Engineer: The target is a DUF721 domain-containing protein from Candidatus Kuenenbacteria, possibly a single domain of it: MFFTPINSILNKKFRDSPLAERITASLVCEEFDKIMFAVFGEKIVHKAQAMYLNNSVLTIASLSPIISQEIKLHELELIDKVNRKFQGEIVKRLRLLI

The starting design is an antibody Fv: VH: QVQLVQSGAEVKKPGSSVKVSCKASGGTFSNYPVSWVRQAPGQGLEWMGWIFPSIRGTNYAQKFQGRVIITADESSNTAYMELNSLKSEDTAVYYCAKIYLPGPGDDDDNDRRVLDIWGQGTMVTVSS VL: DIVLTQTPLSLPVSLGDQASISCRSSQSIEDDWGDSYLHWYLQKPGQSPKLLIYKASNRASGVPDRFSGSGSGTDFTLKISRVEAEDLGVYFCSQLVLAQYLTFGAGTKLELK

Computed backbone of the complex, before any changes:
Amino acid sequence: MFFTPINSILNKKFRDSPLAERITASLVCEEFDKIMFAVFGEKIVHKAQAMYLNNSVLTIASLSPIISQEIKLHELELIDKVNRKFQGEIVKRLRLLI
Amino acid sequence: QVQLVQSGAEVKKPGSSVKVSCKASGGTFSNYPVSWVRQAPGQGLEWMGWIFPSIRGTNYAQKFQGRVIITADESSNTAYMELNSLKSEDTAVYYCAKIYLPGPGDDDDNDRRVLDIWGQGTMVTVSS
Amino acid sequence: DIVLTQTPLSLPVSLGDQASISCRSSQSIEDDWGDSYLHWYLQKPGQSPKLLIYKASNRASGVPDRFSGSGSGTDFTLKISRVEAEDLGVYFCSQLVLAQYLTFGAGTKLELK
């Protein structure tokens, strides 16, 4: 099943604005939170949240050292899943706030 | 910008409990963890714990685990710290403080992880 | 837990002096990106602490440029180039491990000789 990329929803002129960058970053954070729940299940609940995206680095707040380790171990999988949703290399690395 | 206003001073007996409120105005604290820090007279700063309202997660300092309960009411923009089984050693000024974390659309310049706004403090005196 | 050791605990000065306060961490607090999340607060008598320096060297809004912070990893310094009366009070260094704890140094009292 093909999902329409978020970028195709935004018109070209809108995509080049500072507002579009903030909206895109917010959408990436929301989608990443859903992906973390899909991968880790209930153990991620109340433990972590995607915070911001800057220069293709997605920063995640984590309240648990165990969850931080899990996210790090699955970094490539998580990045791959979110990038497929946006059909591009929108995230290249994860950064954990500890 | 956000301001934190705490409830007034309290005088308590040993064995009782106290609940201090911390109301945010000029914005919401749901995107910001709220930390509780106390300072006994003439002493340094002692961290008690924090709440991250958007995740509804808490962390407590080991010293206070089992005696402190930190909660938040997002509808009133108010955080609470309840300290139970009070002792004379709990006489202190209790501060709430906002932990600055960036939100979606922010950048690395806003990743400060700092207590950027402090409440005015609440004096709690525990005496017989 | 990470321990922050401040020296000196008391720093008597005359107005116009340069002042220097040290904070040493028991282990490196530098992250993989090269940032050290070491902060400085000033608490004036009868007031709440106020942010002075964040991430070792960045002045908070409204902080005069006579304040400067430096250091990385384990060894951090706060300098005041010319002490003014409004600078008197207790200086705390701090760092935060979001998943675990918040750490403060014991404080350095900057006071008149």

How does it sit?

Analyst: Every structure and binding outcome here comes from computation, not measurement. Numbering is sequential along each chain. Heavy-chain CDR-H2 lies against target H46, K47, Q49, M51 and L63, while CDR-H3 reaches target Y52, N54 and L97. Light-chain W33 rests on target V57, R93 and R95, and aspartates from both antibody chains form salt bridges with R95. Light-chain CDR-L3 meets target A61 and L63 through P65.

Engineer: What does heavy-chain I55M+N110S do?

Analyst: It ranks higher and becomes the working design. Methionine keeps isoleucine's contacts, including the backbone hydrogen bond to target H46, and adds target A48. Heavy-chain position 110 makes no lasting contact either way, so the flexible methionine may be responsible, though it isn't tested alone.

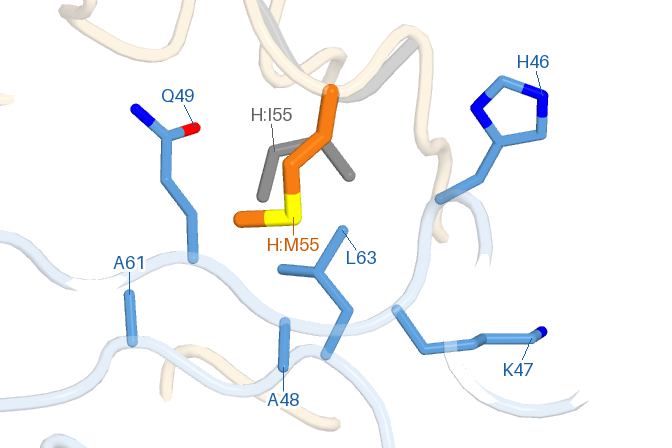
Heavy-chain I55M near target H46, A48 and L63, with the old side chain gray, the new orange and target residues blue. Here and below, any dashes link polar atoms that lie close in one sampled model; a bond that most other predictions lack is treated as absent in the text.

Engineer: And heavy-chain S54L + light-chain A99Y?

Analyst: That ranks far lower. Leucine cannot make serine's hydrogen bond to target Q49, and tyrosine may crowd target L63, S64 and P65, where alanine fits. No reliable pose emerges to confirm either explanation.

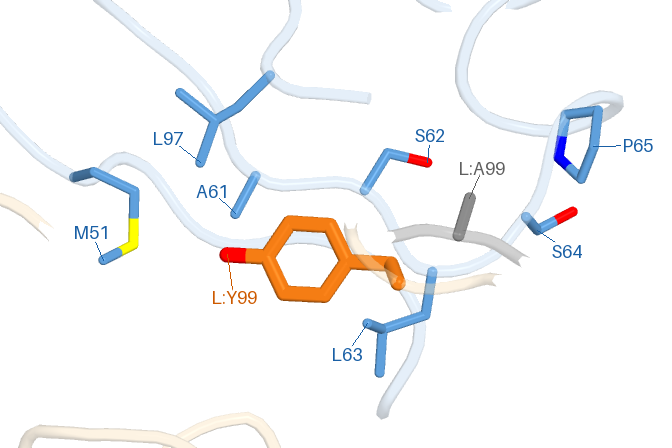
Light-chain A99Y overlaid on the earlier pose, near target L63, S64 and P65.

Engineer: What about heavy-chain G57L+G103S?

Analyst: It is expected to hurt badly. The first glycine grazes target H46 and L63, the second target M51 and Y52. Side chains could restrict these loops, but the variant's placement is uncertain.

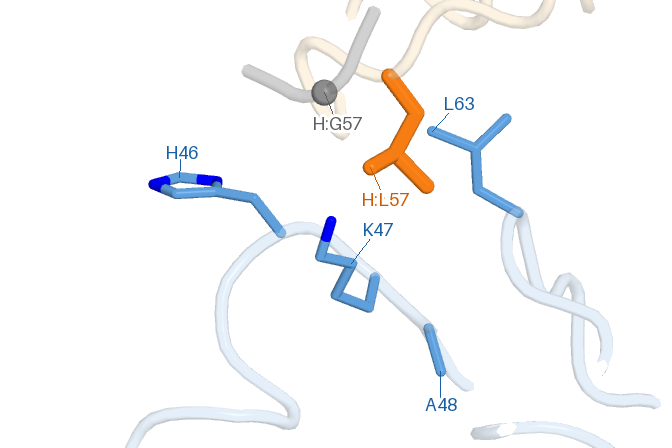
Heavy-chain G57L near target H46 and L63.

Engineer: How does heavy-chain S54E+D106S fare?

Analyst: It ranks lower. Glutamate still hydrogen-bonds to target Q49, and the new serine gains a backbone hydrogen bond to target N54. Other CDR-H3 bonds come and go, leaving no clear explanation.

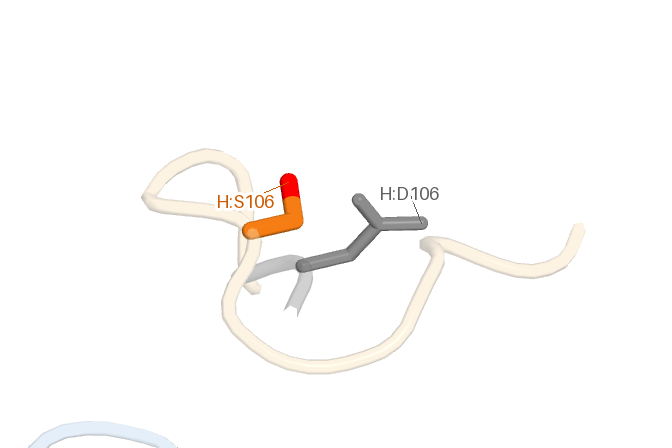
Heavy-chain D106S, with no target residue close enough to draw.

Engineer: Heavy-chain G57A + light-chain A99S?

Analyst: This pair is predicted to stabilize the complex and is carried forward. The new alanine skims target H46 and L63, as glycine does. The serine keeps target L63 but loses S64 and P65. Both side chains stay small, but the contacts don't explain the gain.

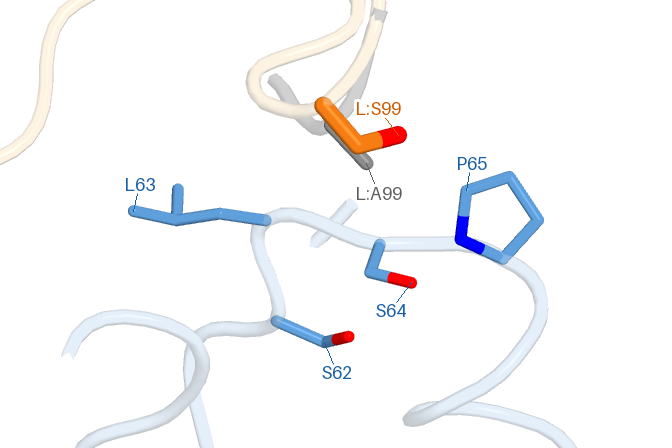
Light-chain A99S near target L63, S64 and P65.

Engineer: What happens with heavy-chain L115R + light-chain W33F?

Analyst: The design ranks far lower. Phenylalanine retains tryptophan's partners and adds target L94. Heavy-chain position 115 stays off the target, yet its loop loses packing against target M51, Y52 and A25. Replacing leucine with a charge may disturb CDR-H3.

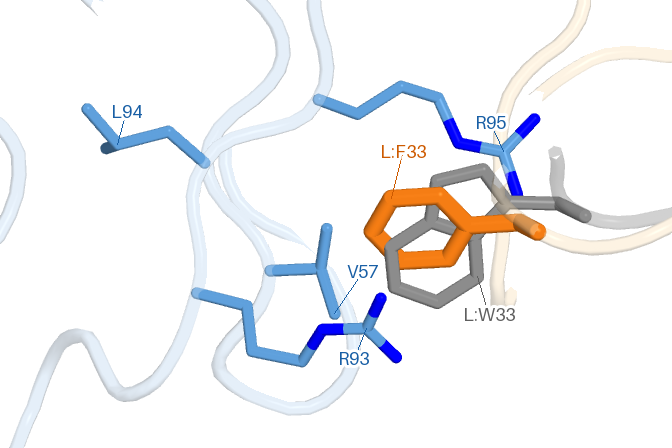
Light-chain W33F near target V57, R93, L94 and R95.

Engineer: And heavy-chain G105Y + light-chain L98V?

Analyst: They are predicted to destabilize the complex severely, leaving no dependable pose. Tyrosine adds bulk where glycine brushes target R22 and A25, and valine shortens a side chain resting on target L63 and L97. Either could be costly.

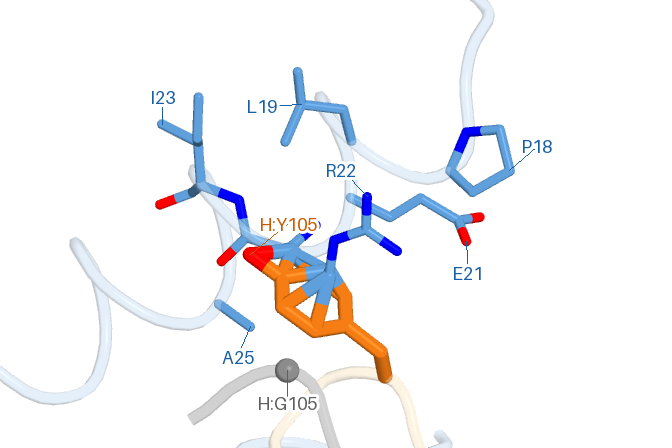
Heavy-chain G105Y near target R22 and A25.

Engineer: What about light-chain W33F+S57H?

Analyst: It ranks far below the working design. Phenylalanine keeps the same partners, and light-chain position 57 has no stable contact before or after. Heavy-chain R113 loses its hydrogen bond to the target I98 backbone, but so large a drop is hard to explain.

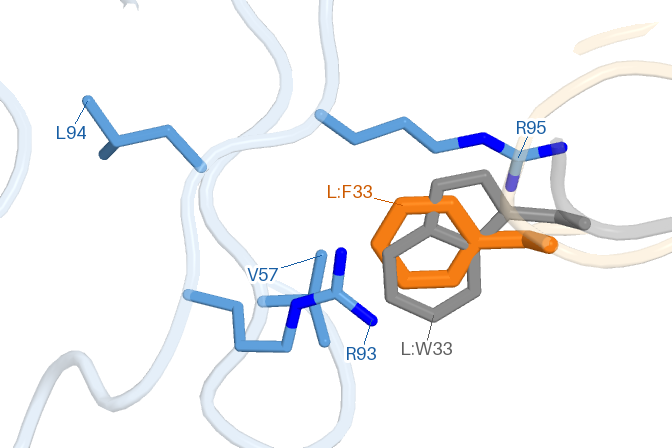
Light-chain W33F beside target V57, R93 and R95.

Engineer: Heavy-chain P102G+R113E?

Analyst: That is expected to help, and both join the working design. Glutamate keeps the contact with target L97 and the hydrogen bond to the I98 backbone, while removing a positive charge near target R95. Glycine gives up most of proline's packing against target Y52, but its neighbours gain backbone hydrogen bonds to Y52 and N54. Reduced repulsion, a freer loop or both may contribute.

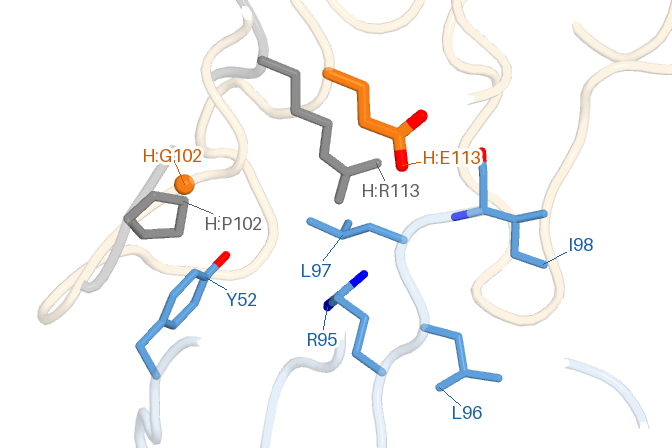
Heavy-chain P102G+R113E near target Y52, R95, L97 and I98.

Engineer: How about heavy-chain M55H + light-chain L98V?

Analyst: It ranks far lower and cannot be placed reliably. Histidine is stiffer and more polar than the methionine lying along target K47, A48, Q49 and L63. Valine may also fit poorly where leucine touches target L63 and bonds backbone to backbone with I98.

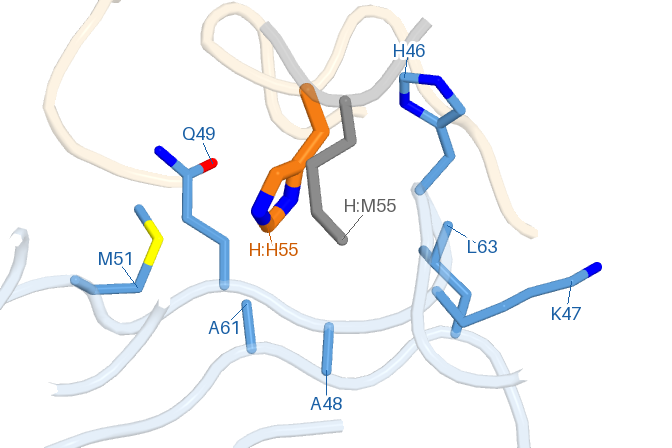
Heavy-chain M55H near target K47, A48, Q49 and L63.

Engineer: Heavy-chain L101I + light-chain W33F?

Analyst: Strong destabilization is predicted. Isoleucine keeps the backbone hydrogen bond to target Y52 but packs against M51 instead of L97. Phenylalanine here loses its hold on target V57, R93 and R95, so two patches may suffer together.

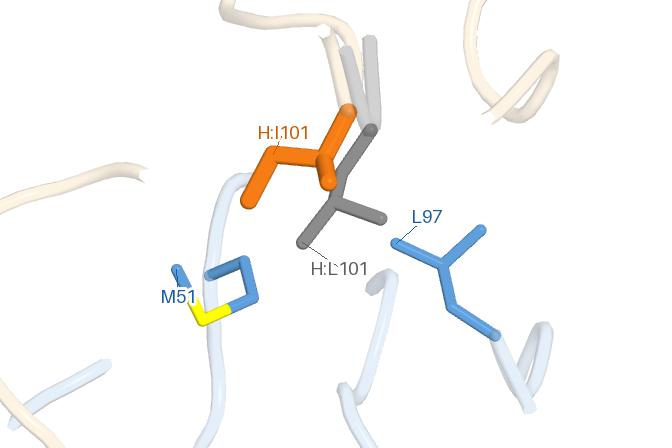
Heavy-chain L101I near target M51 and L97.

Engineer: What does heavy-chain L115R + light-chain W33F do on the current working design?

Analyst: It ranks lower here too. Phenylalanine adds target L94 and arginine finds no steady partner, while heavy-chain G103, G105 and D106 lose backbone hydrogen bonds to target N54. That again suggests an indirect effect on CDR-H3.

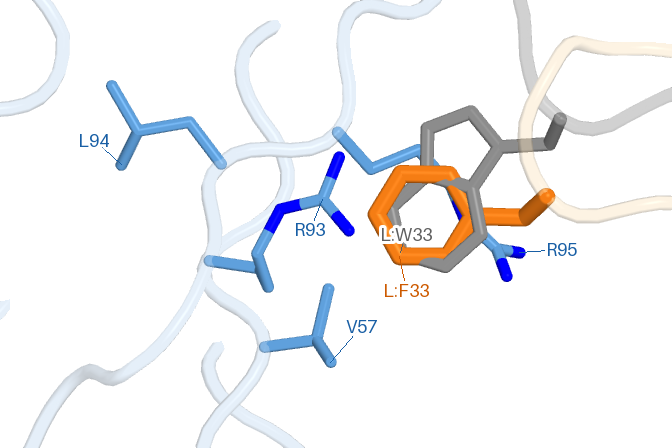
Light-chain W33F with target V57 and R93 through R95.

Engineer: And heavy-chain F52L+G102Y?

Analyst: This is expected to hurt greatly. Leucine removes an aromatic ring from target M51, A61 and L63, and tyrosine replaces a flexible glycine beside target Y52. Lost packing or crowding is plausible, though the pose is too uncertain to tell.

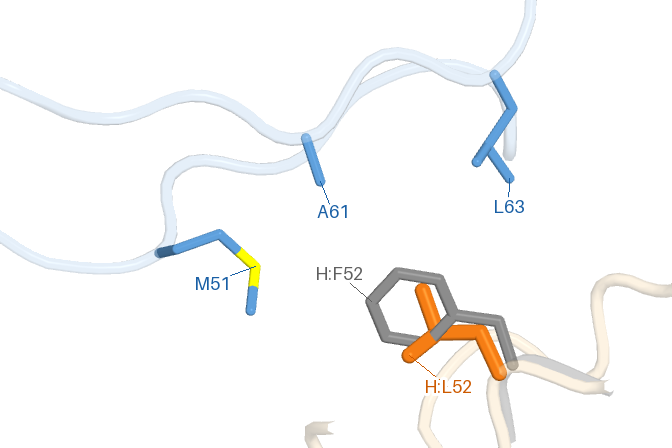
Heavy-chain F52L overlaid on the earlier pose, near target M51, A61 and L63.

Engineer: Light-chain W33F+V97T?

Analyst: It ranks higher and becomes the working design. Phenylalanine adds target L94, while threonine only grazes target I98, which valine packs against. Light-chain L96 picks up I98, light-chain L98 reaches target S68, and light-chain D32 gains a backbone hydrogen bond to target R93. Heavy-chain S54 loses its bond to target Q49, and light-chain D35 its salt bridge to target R95. Since W33F also appears in lower-ranked designs, its value seems to depend on context.

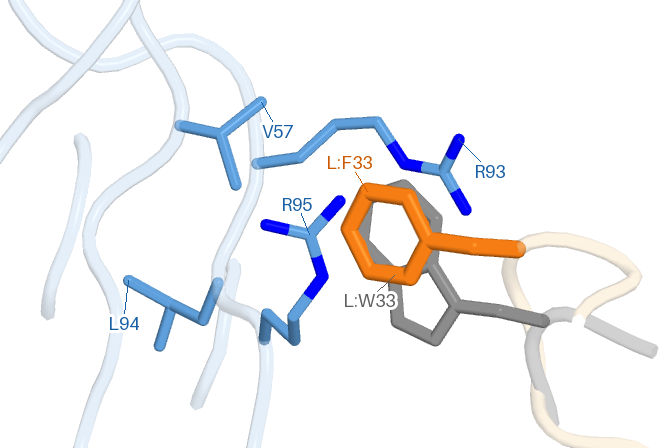
Light-chain W33F alongside target V57, R93, L94 and R95.

Engineer: What about heavy-chain L101Q + light-chain L96F?

Analyst: The pair is predicted to destabilize the complex sharply, with no trustworthy pose. Polar glutamine replaces a leucine lying on target M51 and L97, and phenylalanine may be too large beside target I98.

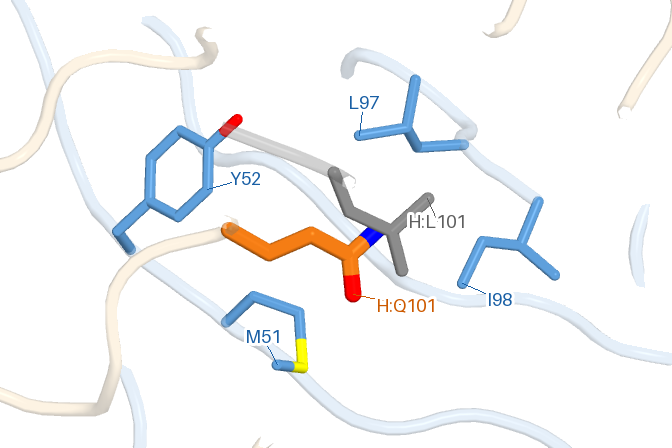
Heavy-chain L101Q near target M51, Y52 and L97.

Engineer: Heavy-chain L101Y+G105V?

Analyst: It ranks far lower, and the pose shifts. Tyrosine loses target M51 and the backbone bond to Y52, and scarcely reaches L97. Valine loses glycine's backbone bond to target N54. The loop probably cannot accommodate the added bulk.

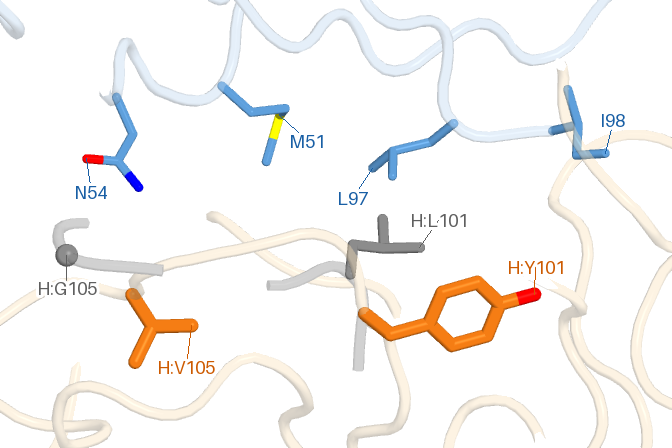
Heavy-chain L101Y+G105V near target M51, N54 and L97.

Engineer: And heavy-chain P33T + light-chain T97I?

Analyst: That is expected to hurt severely. Proline rests on target I98 and the light-chain threonine just brushes it, so either substitution could distort the fit there. Without a credible pose, this remains a guess.

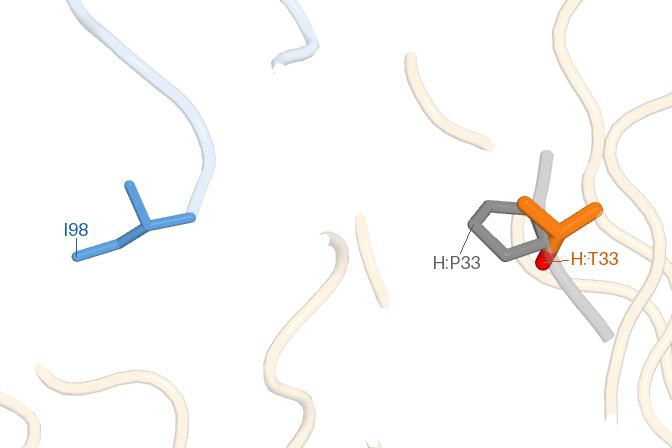
Heavy-chain P33T near target I98.

Engineer: Which design is best overall?

Analyst: The one carrying heavy-chain I55M+G57A+P102G+N110S+R113E and light-chain W33F+V97T+A99S. It ranks far above the start, with a confidently predicted interface: VH: QVQLVQSGAEVKKPGSSVKVSCKASGGTFSNYPVSWVRQAPGQGLEWMGWIFPSMRATNYAQKFQGRVIITADESSNTAYMELNSLKSEDTAVYYCAKIYLGGPGDDDDSDREVLDIWGQGTMVTVSS VL: DIVLTQTPLSLPVSLGDQASISCRSSQSIEDDFGDSYLHWYLQKPGQSPKLLIYKASNRASGVPDRFSGSGSGTDFTLKISRVEAEDLGVYFCSQLTLSQYLTFGAGTKLELK

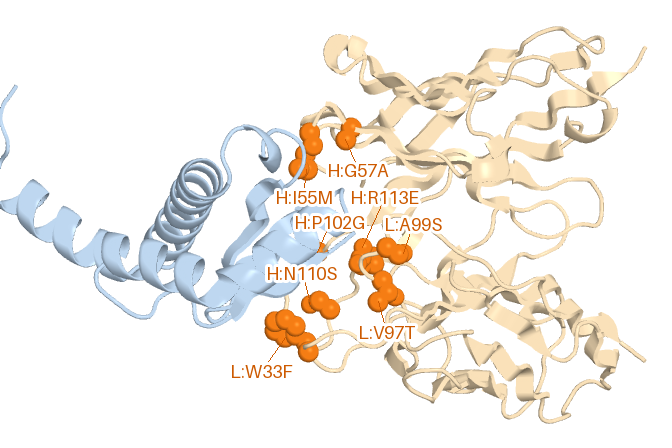
The final complex, with the target pale blue, the binder pale orange and side chains that differ from the start as orange spheres.

Engineer: What does this target want from a binder?

Analyst: The predictions favor close hydrophobic packing backed by main-chain hydrogen bonds. Aromatic heavy-chain W50 and F52 and flexible M55 cover target L63. Heavy-chain L101 spans target M51 and L97, and leucine appears to suit it best. Target I98 is surrounded by heavy-chain P33, W50 and I99 and light-chain L96, and bonds to the backbone of light-chain L98, S99 and Q100.

They also favor a glycine-rich CDR-H3 along target Y52 and N54, glutamate at heavy-chain 113, and small residues at heavy-chain 57 and light-chain 99. An aromatic ring at light-chain 33 covers target V57 and R93 through R95, while acidic light-chain D32 pairs with target K72.

They disfavor bulky replacements for the small loop residues, a charge at heavy-chain 115 and a shorter side chain at light-chain 98. Because the substitutions all come in pairs, each single-position preference is an inference.